# Two Helices Against an Acidic, Aromatic Face of an HSR Domain

The target is an HSR domain-containing protein from birds (Aves): MAGLGGDGHLRHLLKLHRTEIAMAVDDVFPLLHGLADHDIVPEHVFKETLSQTEREGSHRAFHALLTWLLGRDATAVRDFWAVLFKDYNLERYSRLRPLHTAFPAGLQAASVQRVVMVAASEVPVTCGAARGKHVLFRHTQELGK

The starting design is an 80-residue minibinder: MSEDEDEEEEEERQIRRILRQLRDAEKFERRLERKIRLARAAGGGKDLRQYKEPLRFVRKYRRYLEERLRELRRRRRRRQ

Co-folded model of the target and the binder:
């Protein structure tokens, strides 16, 4: 059961916020270049994204890049989040700041060397009487969907 | 008047885009250099990798943009 919960959660968050992130990136620099520098984005994808930006604008090009990224391994997705929230990106793309603030603290506070599954993500859904056994929850029991 | 004018228009648009991108990259580079200076003044022992890594990729990006700008300007001259 290889500890995929945290990494699966990061992929889920990327899927959930893909369009919001793409709309925040009104220019692919410096985010795209940081992704390439960290080997998250290979050179051919970097060039395709630049070319698409020239034809269709950064929002479409970056949405396509994030869609491609969702098909990559768990390390690439985790590293994407780490690069996305670097200070130089938060400075350049102010619309990322609310996302950064709302990002689960356990996932962000863990350094790259310490990625920890946050058990608190199982916060029980305290709905009416039907919740007699800690099932389903607002935030926590997306049940790994 | 169509194909030559369309190519000329596209090239001018690309040149303007590259010039804007160069200005943005230069601002980014200067902010990083300033942060390095401030971090050294504040204590010296801090890990500067967080600034040096983006400094490296922005310098690579500027070289790429400058070469591309040079290439587009050469094509304009040949078109006469």
């Amino acid at each position: 059961m290889a500890g995929l919960g945290g990494d699966g959660h990061l992929r889920h968050l990327l899927k959930l916020h893909r369009t919001e992130i793409a709309m925040a990136v009104d220019d692919v620099f410096p985010l795209l270049h940081g992704l390439a520098d960290h080997d998250i984005v290979p050179e051919h994808v970097f060039k395709e994204t630049l070319s698409q930006t020239e034809r269709e604008g950064s929002h479409r090009a970056f949405h396509a890049l994030l869609t491609w990224l969702l098909g990559r391994d768990a390390t690439a997705v985790r590293d994407f989040w780490a690069v996305l929230f670097k200070d130089y990106n938060l400075e350049r793309y102010s619309r990322l700041r609310p996302l950064h603030t709302a990002f689960p603290a356990g996932l962000q506070a863990a350094s790259v060397q310490r990625v920890v599954m946050v058990a608190a993500s199982e916060v029980p859904v305290t709905c009416g009487a039907a919740r007699g056994k800690h099932v389903l929850f607002r935030h926590t029991q997306e049940l790994g969907k | 008047m169509s194909e030559d004018e369309d190519e000329e228009e596209e090239e001018e648009r690309q040149i303007r885009r590259i010039l804007r991108q160069l200005r943005d990259a230069e601002k980014f580079e200067r902010r990083l250099e300033r942060k390095i200076r401030l971090a050294r003044a504040a204590g010296g022992g801090k890990d500067l990798r967080q600034y040096k890594e983006p400094l490296r990729f922005v310098r690579k990006y500027r070289r790429y943009l400058e070469e591309r700008l040079r290439e587009l300007r050469r094509r304009r001259r040949r078109r006469q």

## The site and the two helices

The binder presents two helices to the target. Helix 1 supplies the contacts up to Lys35, and helix 2 supplies those from Asp47 onward. The target's side of the interface has a greasy, aromatic centre made of Phe29, Pro30 and Tyr88. Around it lies a good deal of negative charge: Asp27, Asp37, Glu54, Asp87 and Glu91. Leu50 offers a separate hydrophobic spot.

In the starting model, the binder's Phe28 and Phe57 lay against the aromatic centre. Its Arg17 hydrogen-bonded to the backbone of target Glu54, Arg68 formed a salt bridge with the same residue, Arg56 paired with Asp37, and Lys35 paired with Glu91. Tyr64 rested on Leu50. Two binder acids sat near target acids, Asp24 by Asp27 and Glu53 by Asp37.

The structures are models, and whether each change helped, hurt or made no difference to binding was likewise computed, not measured. Each trial was compared with the reference, meaning the best design up to that point.

## Helix 1 beside Asp27, and its neighbours across the interface

Trial 1 made one change to the starting design, Gln21→Asn on helix 1. The interface with the target after this change was predicted to be plausibly more stable, a plain improvement, and the variant became the reference. Gln21 had no lasting contact with the target, while Asn21 just reached target Asp27. The binder's Asp24 was also no longer crowded against that same aspartate, and Arg31 now formed a salt bridge with Glu91. Relief of like charge near Asp27 may have contributed, though the new asparagine's own contact was slight.

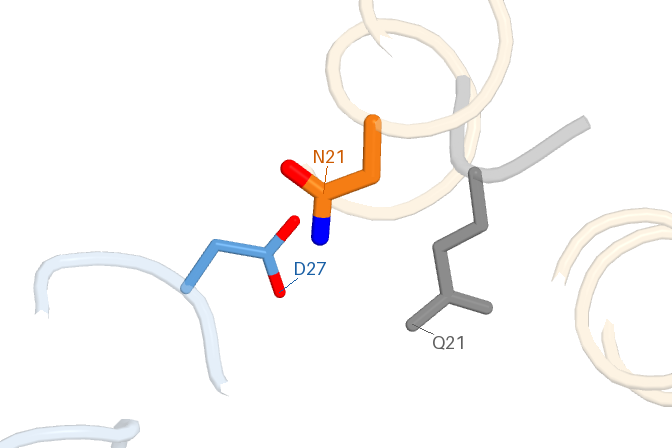
Close-up of Gln21→Asn, with the old side chain in gray, the new one in orange and the target's Asp27 in blue. Here and below, any dashes link polar atoms that lie close in one sampled model; the text goes by what most predictions agree on, which may be fewer bonds.

Trial 2 combined Glu10→Ala/Phe28→Ile, both on helix 1. The predicted binding call against the target was a loss, and a large one, so the reference stayed as it was. In the reference, Glu10 only grazed target Glu54 and Arg55, whereas Phe28 lay against Phe29. The variant gave no reliable model of the complex, so its new contacts cannot be read. Isoleucine is hydrophobic but lacks an aromatic ring, which may have mattered beside Phe29; the pair does not show which change did the damage.

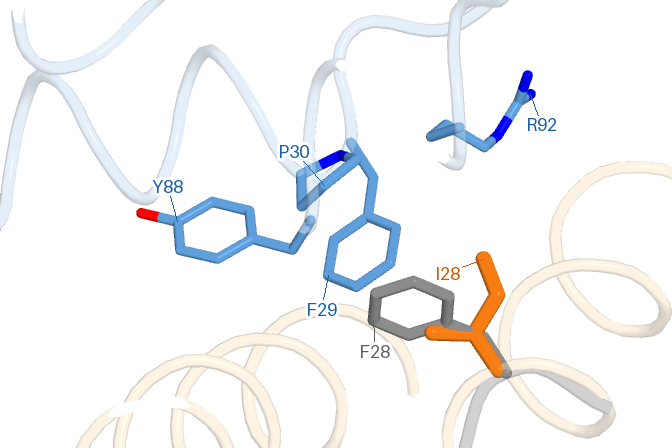
Close-up of Phe28→Ile laid onto the earlier design's pose, with the target's Phe29, Pro30, Tyr88 and Arg92.

Trial 3 combined Ala25→Thr on helix 1 with Lys60→Glu on helix 2. Probably, by the computed ranking, this pair left the binder holding the target much less tightly, and the reference was kept. Ala25 had made no steady contact, and Lys60 had rested against target Phe46. Again no dependable pose emerged for the variant. The known contacts do not settle whether the threonine, the reversed charge or the two together caused the drop.

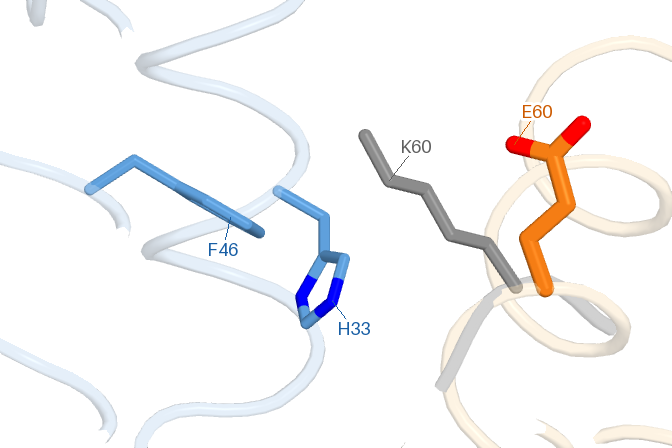
Close-up of Lys60→Glu laid onto the earlier design's pose, with the target's His33 and Phe46.

Trial 4 combined Arg31→Leu on helix 1 with Glu53→Ala on helix 2. The interface after these changes was predicted to be plausibly far less stable, and the reference did not move. Arg31 had formed a salt bridge with target Glu91. Glu53 had been hydrogen-bonded to His38 and Tyr88, despite sitting near the like-charged Asp37. Neither leucine nor alanine can replace those polar interactions, a likely reason for the loss, but the variant's pose was unreliable and the two effects were not separated.

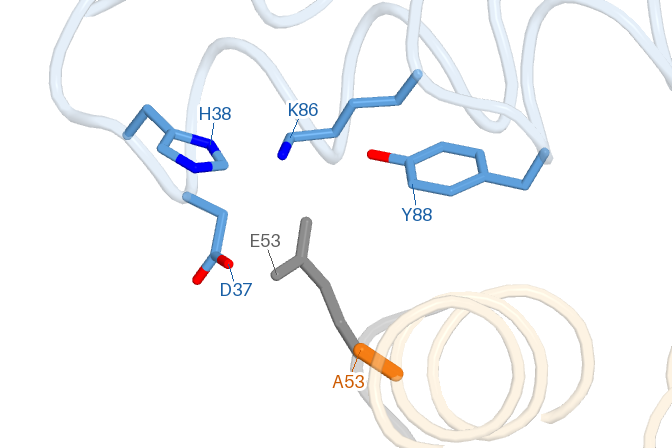
Close-up of Glu53→Ala, with the target's Asp37, His38, Lys86 and Tyr88.

## The start of helix 2, facing Tyr88

Trial 5 changed one residue, Pro54→Met, near the start of helix 2. The computed binding call was a large loss, and the reference was retained. Pro54 had rested against target Tyr88. Methionine is also hydrophobic, so lost greasiness is not an obvious explanation; its longer side chain may simply have been too large for the space. The variant's model was too uncertain to show where Met54 would go.

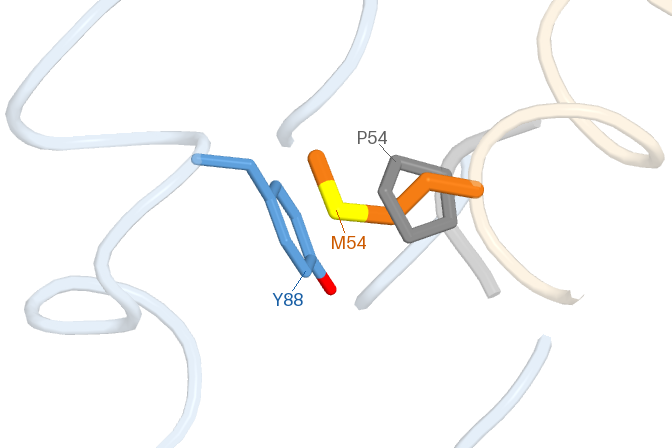
Close-up of Pro54→Met laid onto the earlier design's pose, with the target's Tyr88.

Trial 6 combined Ala25→Thr on helix 1 with Tyr51→Trp on helix 2. Probably, this pair left the binder gripping the target much more tightly, according to the prediction, and the variant became the new reference. Neither original residue had made a steady contact. Thr25 now lay against Phe29, and Trp51 covered Asp87, Tyr88 and Glu91. Elsewhere, Asn21 gained a hydrogen bond to Asp27, and Arg17 came up against Gly57, while Phe57 moved off Tyr88. Tryptophan's broad aromatic surface plausibly suits Tyr88, but the two changes arrived together and neither can claim the gain alone.

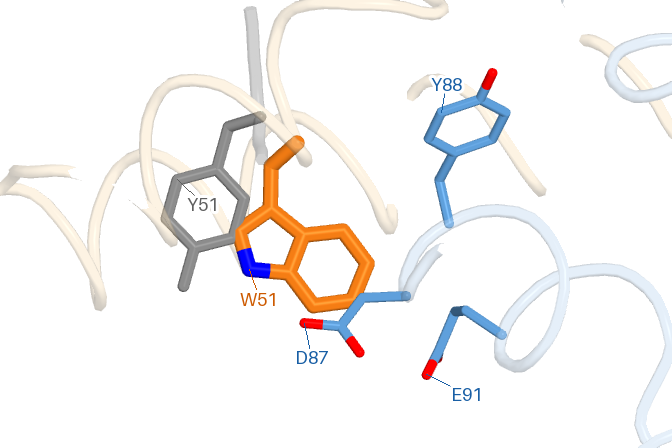
Close-up of Tyr51→Trp, with the target's Asp87, Tyr88 and Glu91.

Trial 7 made the single change Asp47→Arg, at the beginning of helix 2. The interface was predicted to be plausibly about as stable as before, so the reference was carried forward unaltered. Asp47 had sat near target Asp87, acid against acid; Arg47 formed a salt bridge with it instead. At the same time, Pro54 lost its contact with Pro30, and Tyr61 lost its contact with Val28. Those losses may have offset the better charge match.

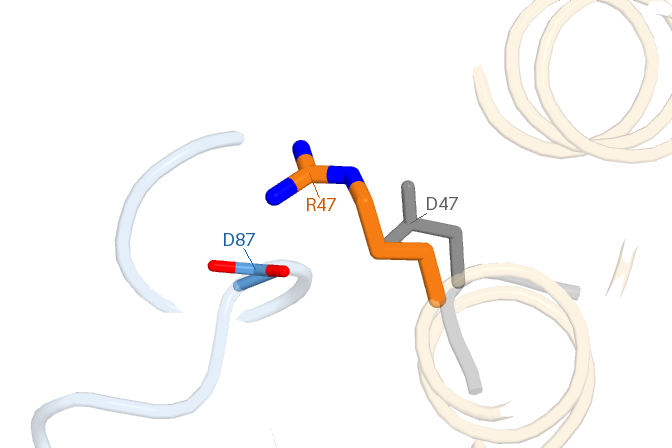
Close-up of Asp47→Arg, with the target's Asp87.

Trial 8 combined Gln14→Leu on helix 1 with Pro54→Ala on helix 2. The predicted binding call was essentially no change, and the reference remained in place. Leu14 still lay against Glu54, as Gln14 had. Ala54 kept its contact with Tyr88 but gave up the one with Pro30. Arg17 now hydrogen-bonded to the backbone of Thr53, while Asn21 lost its contacts with Asp27. The exchange of contacts looks roughly balanced, which is consistent with the result without proving its cause.

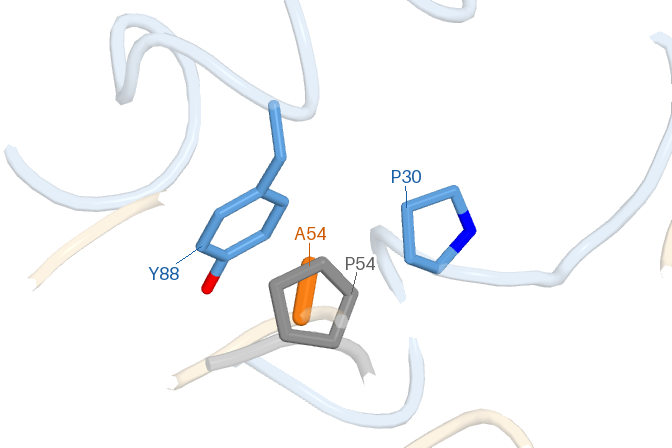
Close-up of Pro54→Ala, with the target's Pro30 and Tyr88.

## From the Leu50 contact back to the aromatic centre

Trial 9 changed Tyr64→Gln, farther along helix 2. Probably, this change left the binder holding the target far less tightly, in the model's judgement, and the reference stood. Tyr64 had lain against Leu50. Gln64 instead hydrogen-bonded to the backbone of Thr140 and touched Gly144, near the end of the target chain. Thr25 also lost Phe29, and Arg31 no longer lay along Glu91. A polar side chain is a poor substitute for an aromatic one beside leucine, which probably contributed.

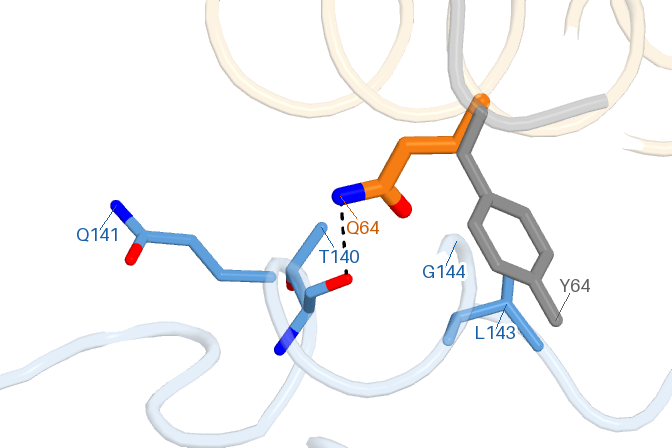
Close-up of Tyr64→Gln, the old binder laid onto the new pose, with the target's Thr140, Gln141, Leu143 and Gly144.

Trial 10 tested Pro54→Ala by itself. The interface was predicted to be plausibly as stable as the reference's, give or take a little, and the reference was unchanged. Ala54 again kept Tyr88 and lost Pro30. Phe57 regained contact with Tyr88 and Lys60 met Phe46, while the hydrogen bond from Asn21 to Asp27 disappeared. The small, nonpolar alanine appears to be tolerated here, in contrast to the longer methionine tried on the earlier reference.

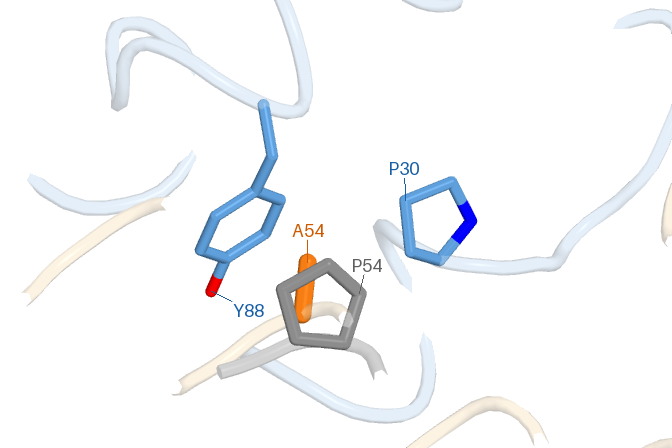
Close-up of Pro54→Ala as a single change, with the target's Pro30 and Tyr88.

Trial 11 returned to helix 2 with Tyr64→Thr. The binding call was a large predicted loss, and the reference was not replaced. Threonine gave up Leu50 and made only glancing contact with Gln141 and Gly144. Gln14 also lost Glu54, Thr25 lost Phe29, and Phe28 lost Tyr88. Threonine is smaller and more polar than tyrosine and has no ring, so it probably could not fill the same role against leucine.

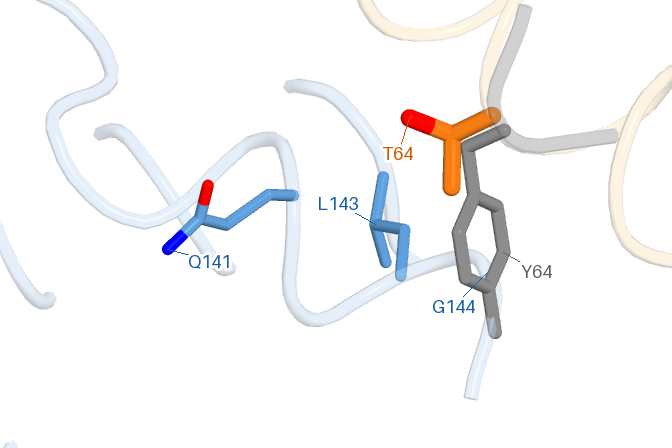
Close-up of Tyr64→Thr, the old binder laid onto the new pose, with the target's Gln141, Leu143 and Gly144.

Trial 12 changed Phe28→Glu in the middle of helix 1. Probably, this left the binder binding much less tightly, as computed, and the reference was kept. Phe28 had touched Phe29, Pro30, Tyr88, Glu91 and Arg92. The variant yielded no trustworthy pose. Replacing an aromatic ring with a negative charge in this largely greasy setting is a likely cause, even with Arg92 nearby.

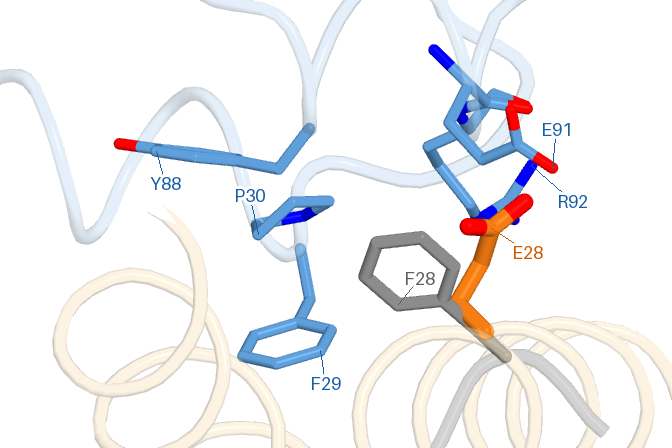
Close-up of Phe28→Glu laid onto the earlier design's pose, with the target's Phe29, Pro30, Tyr88, Glu91 and Arg92.

## The outer positions of helix 2, and both helices' charged edges

Trial 13 made the single change Lys60→Glu. The interface was predicted to be plausibly as stable as before, and the reference stayed put. In this reference, Lys60 had no steady contact with the target, and neither did Glu60. Gln50 gained contact with Lys86, while Arg31 and Phe57 lost contacts with Glu91 and Phe29 respectively. An exposed position with no lasting partner would be expected to tolerate a charge reversal.

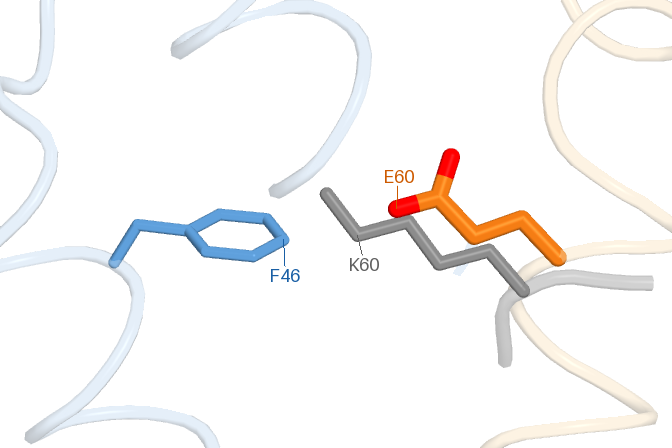
Close-up of Lys60→Glu as a single change, with the target's Phe46.

Trial 14 combined Arg59→Lys/Lys60→Glu, neighbours on helix 2. The predicted call was no real change, and the reference was retained. None of the old or new side chains held a steady contact with the target. Phe57 did lose its contact with Phe29, but this had no evident cost in the prediction. The absence of direct contacts at both positions fits the neutral result.

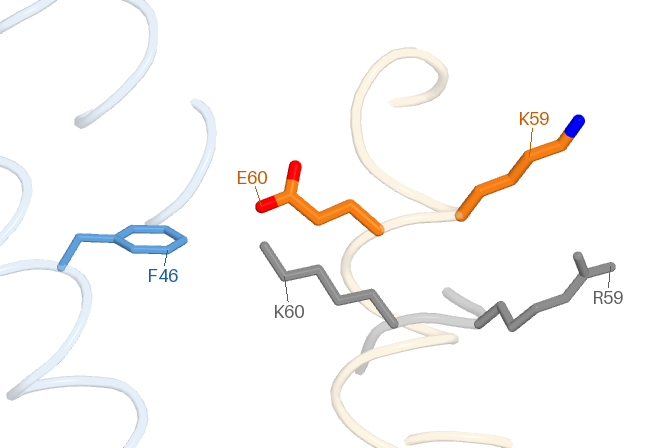
Close-up of Lys60→Glu/Arg59→Lys, with the target's Phe46.

Trial 15 combined Asn21→Lys on helix 1 with Pro54→Phe on helix 2. Probably, the pair left the binder holding the target far less tightly, by computation, so the reference held. Lys21 lost the contacts Asn21 had made with Asp27, despite its opposite charge. Phe54 still touched Pro30 and Tyr88, yet Thr25 and Phe28 both lost Phe29. Phenylalanine's bulk at position 54 may have disturbed the fit, but the lysine could equally be responsible.

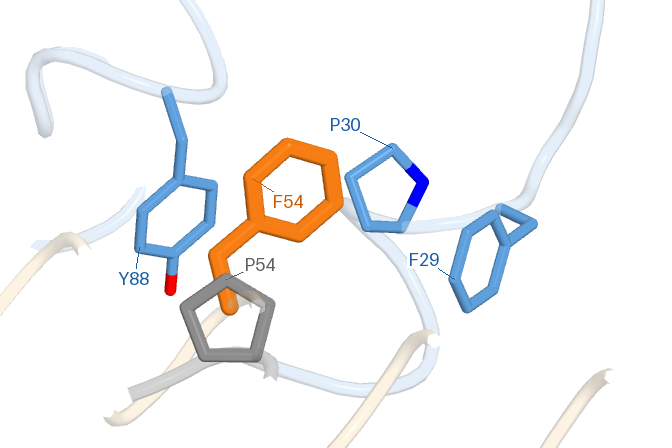
Close-up of Pro54→Phe, the old binder laid onto the new pose, with the target's Phe29, Pro30 and Tyr88.

Trial 16 changed Glu67→Asp on helix 2. The interface was predicted to be plausibly as stable as before, leaving the reference as it was. Neither acid had a steady contact with the target. The change kept the charge and shortened the side chain only slightly, so little effect would be expected.

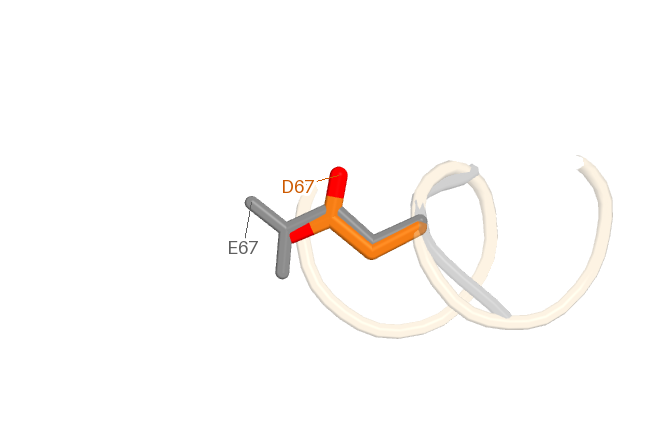
Close-up of Glu67→Asp, the old binder laid onto the new pose, with no target residue close enough to be drawn.

Trial 17 changed Lys35→Arg at the far end of the helix 1 contacts. The predicted binding call was no change, and the reference was not displaced. Both side chains formed a salt bridge with target Glu91. Pro54 lost Pro30 and Tyr61 lost Val28, but the preserved positive charge probably accounts for much of the similarity.

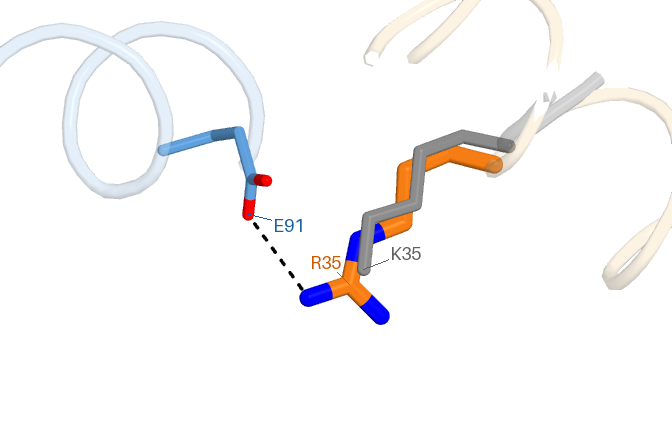
Close-up of Lys35→Arg, with the target's Glu91.

The best design overall was therefore the one from trial 6, carrying Gln21→Asn, Ala25→Thr and Tyr51→Trp. It was predicted to bind far better than the starting design: MSEDEDEEEEEERQIRRILRNLRDTEKFERRLERKIRLARAAGGGKDLRQWKEPLRFVRKYRRYLEERLRELRRRRRRRQ

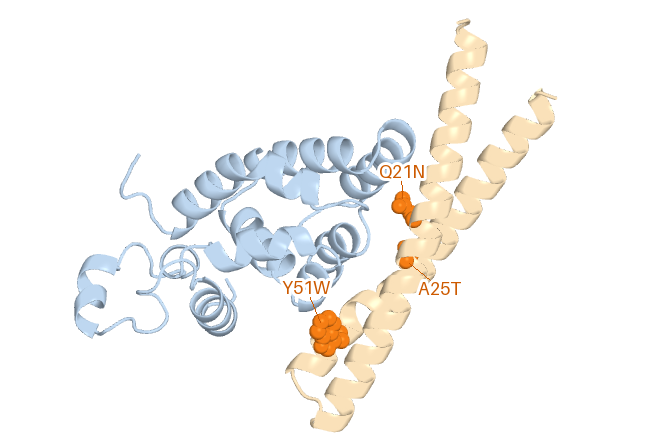
The whole final complex, with the target in pale blue, the binder in pale orange and the side chains that differ from the start as orange spheres.

## What this target wants from a binder

The predictions favor an aromatic core. Position 28 should stay phenylalanine, facing Phe29, Pro30 and Tyr88: glutamate alone was costly there, and isoleucine failed too, though alongside another change. Position 64 wants tyrosine against Leu50, since both glutamine and threonine were heavily penalized. Tryptophan at 51 is a promising cover for Tyr88 and its acidic neighbours, with the caution that it was tested only together with Thr25. That threonine appeared in one failed pair and one successful pair, so its own value remains open.

Position 54 favors something compact and nonpolar. Proline and alanine scored alike, methionine was much worse, and phenylalanine fell in a pair that does not isolate it. Bulk is best avoided there.

Around the core, the target's acids call for well-placed positive charge. Lysine and arginine both serve at 35, opposite Glu91. Arg31 faces the same glutamate and is worth keeping, as is Glu53 with its hydrogen bonds to His38 and Tyr88, although those two were only removed together. Arg17, Arg56 and Arg68 make similarly sensible polar contacts but were never tested. Added positive charge is no guarantee: arginine at 47 gained a salt bridge without a predicted benefit, and lysine at 21 lost its contact with Asp27 in a failed pair. Asparagine is the favored choice at 21.

Positions 59, 60 and 67 make no steady contact in the final model and tolerated the mild changes tried there, so they offer room for other design needs. The main things to avoid are polar or charged replacements in the aromatic core and large side chains at 54.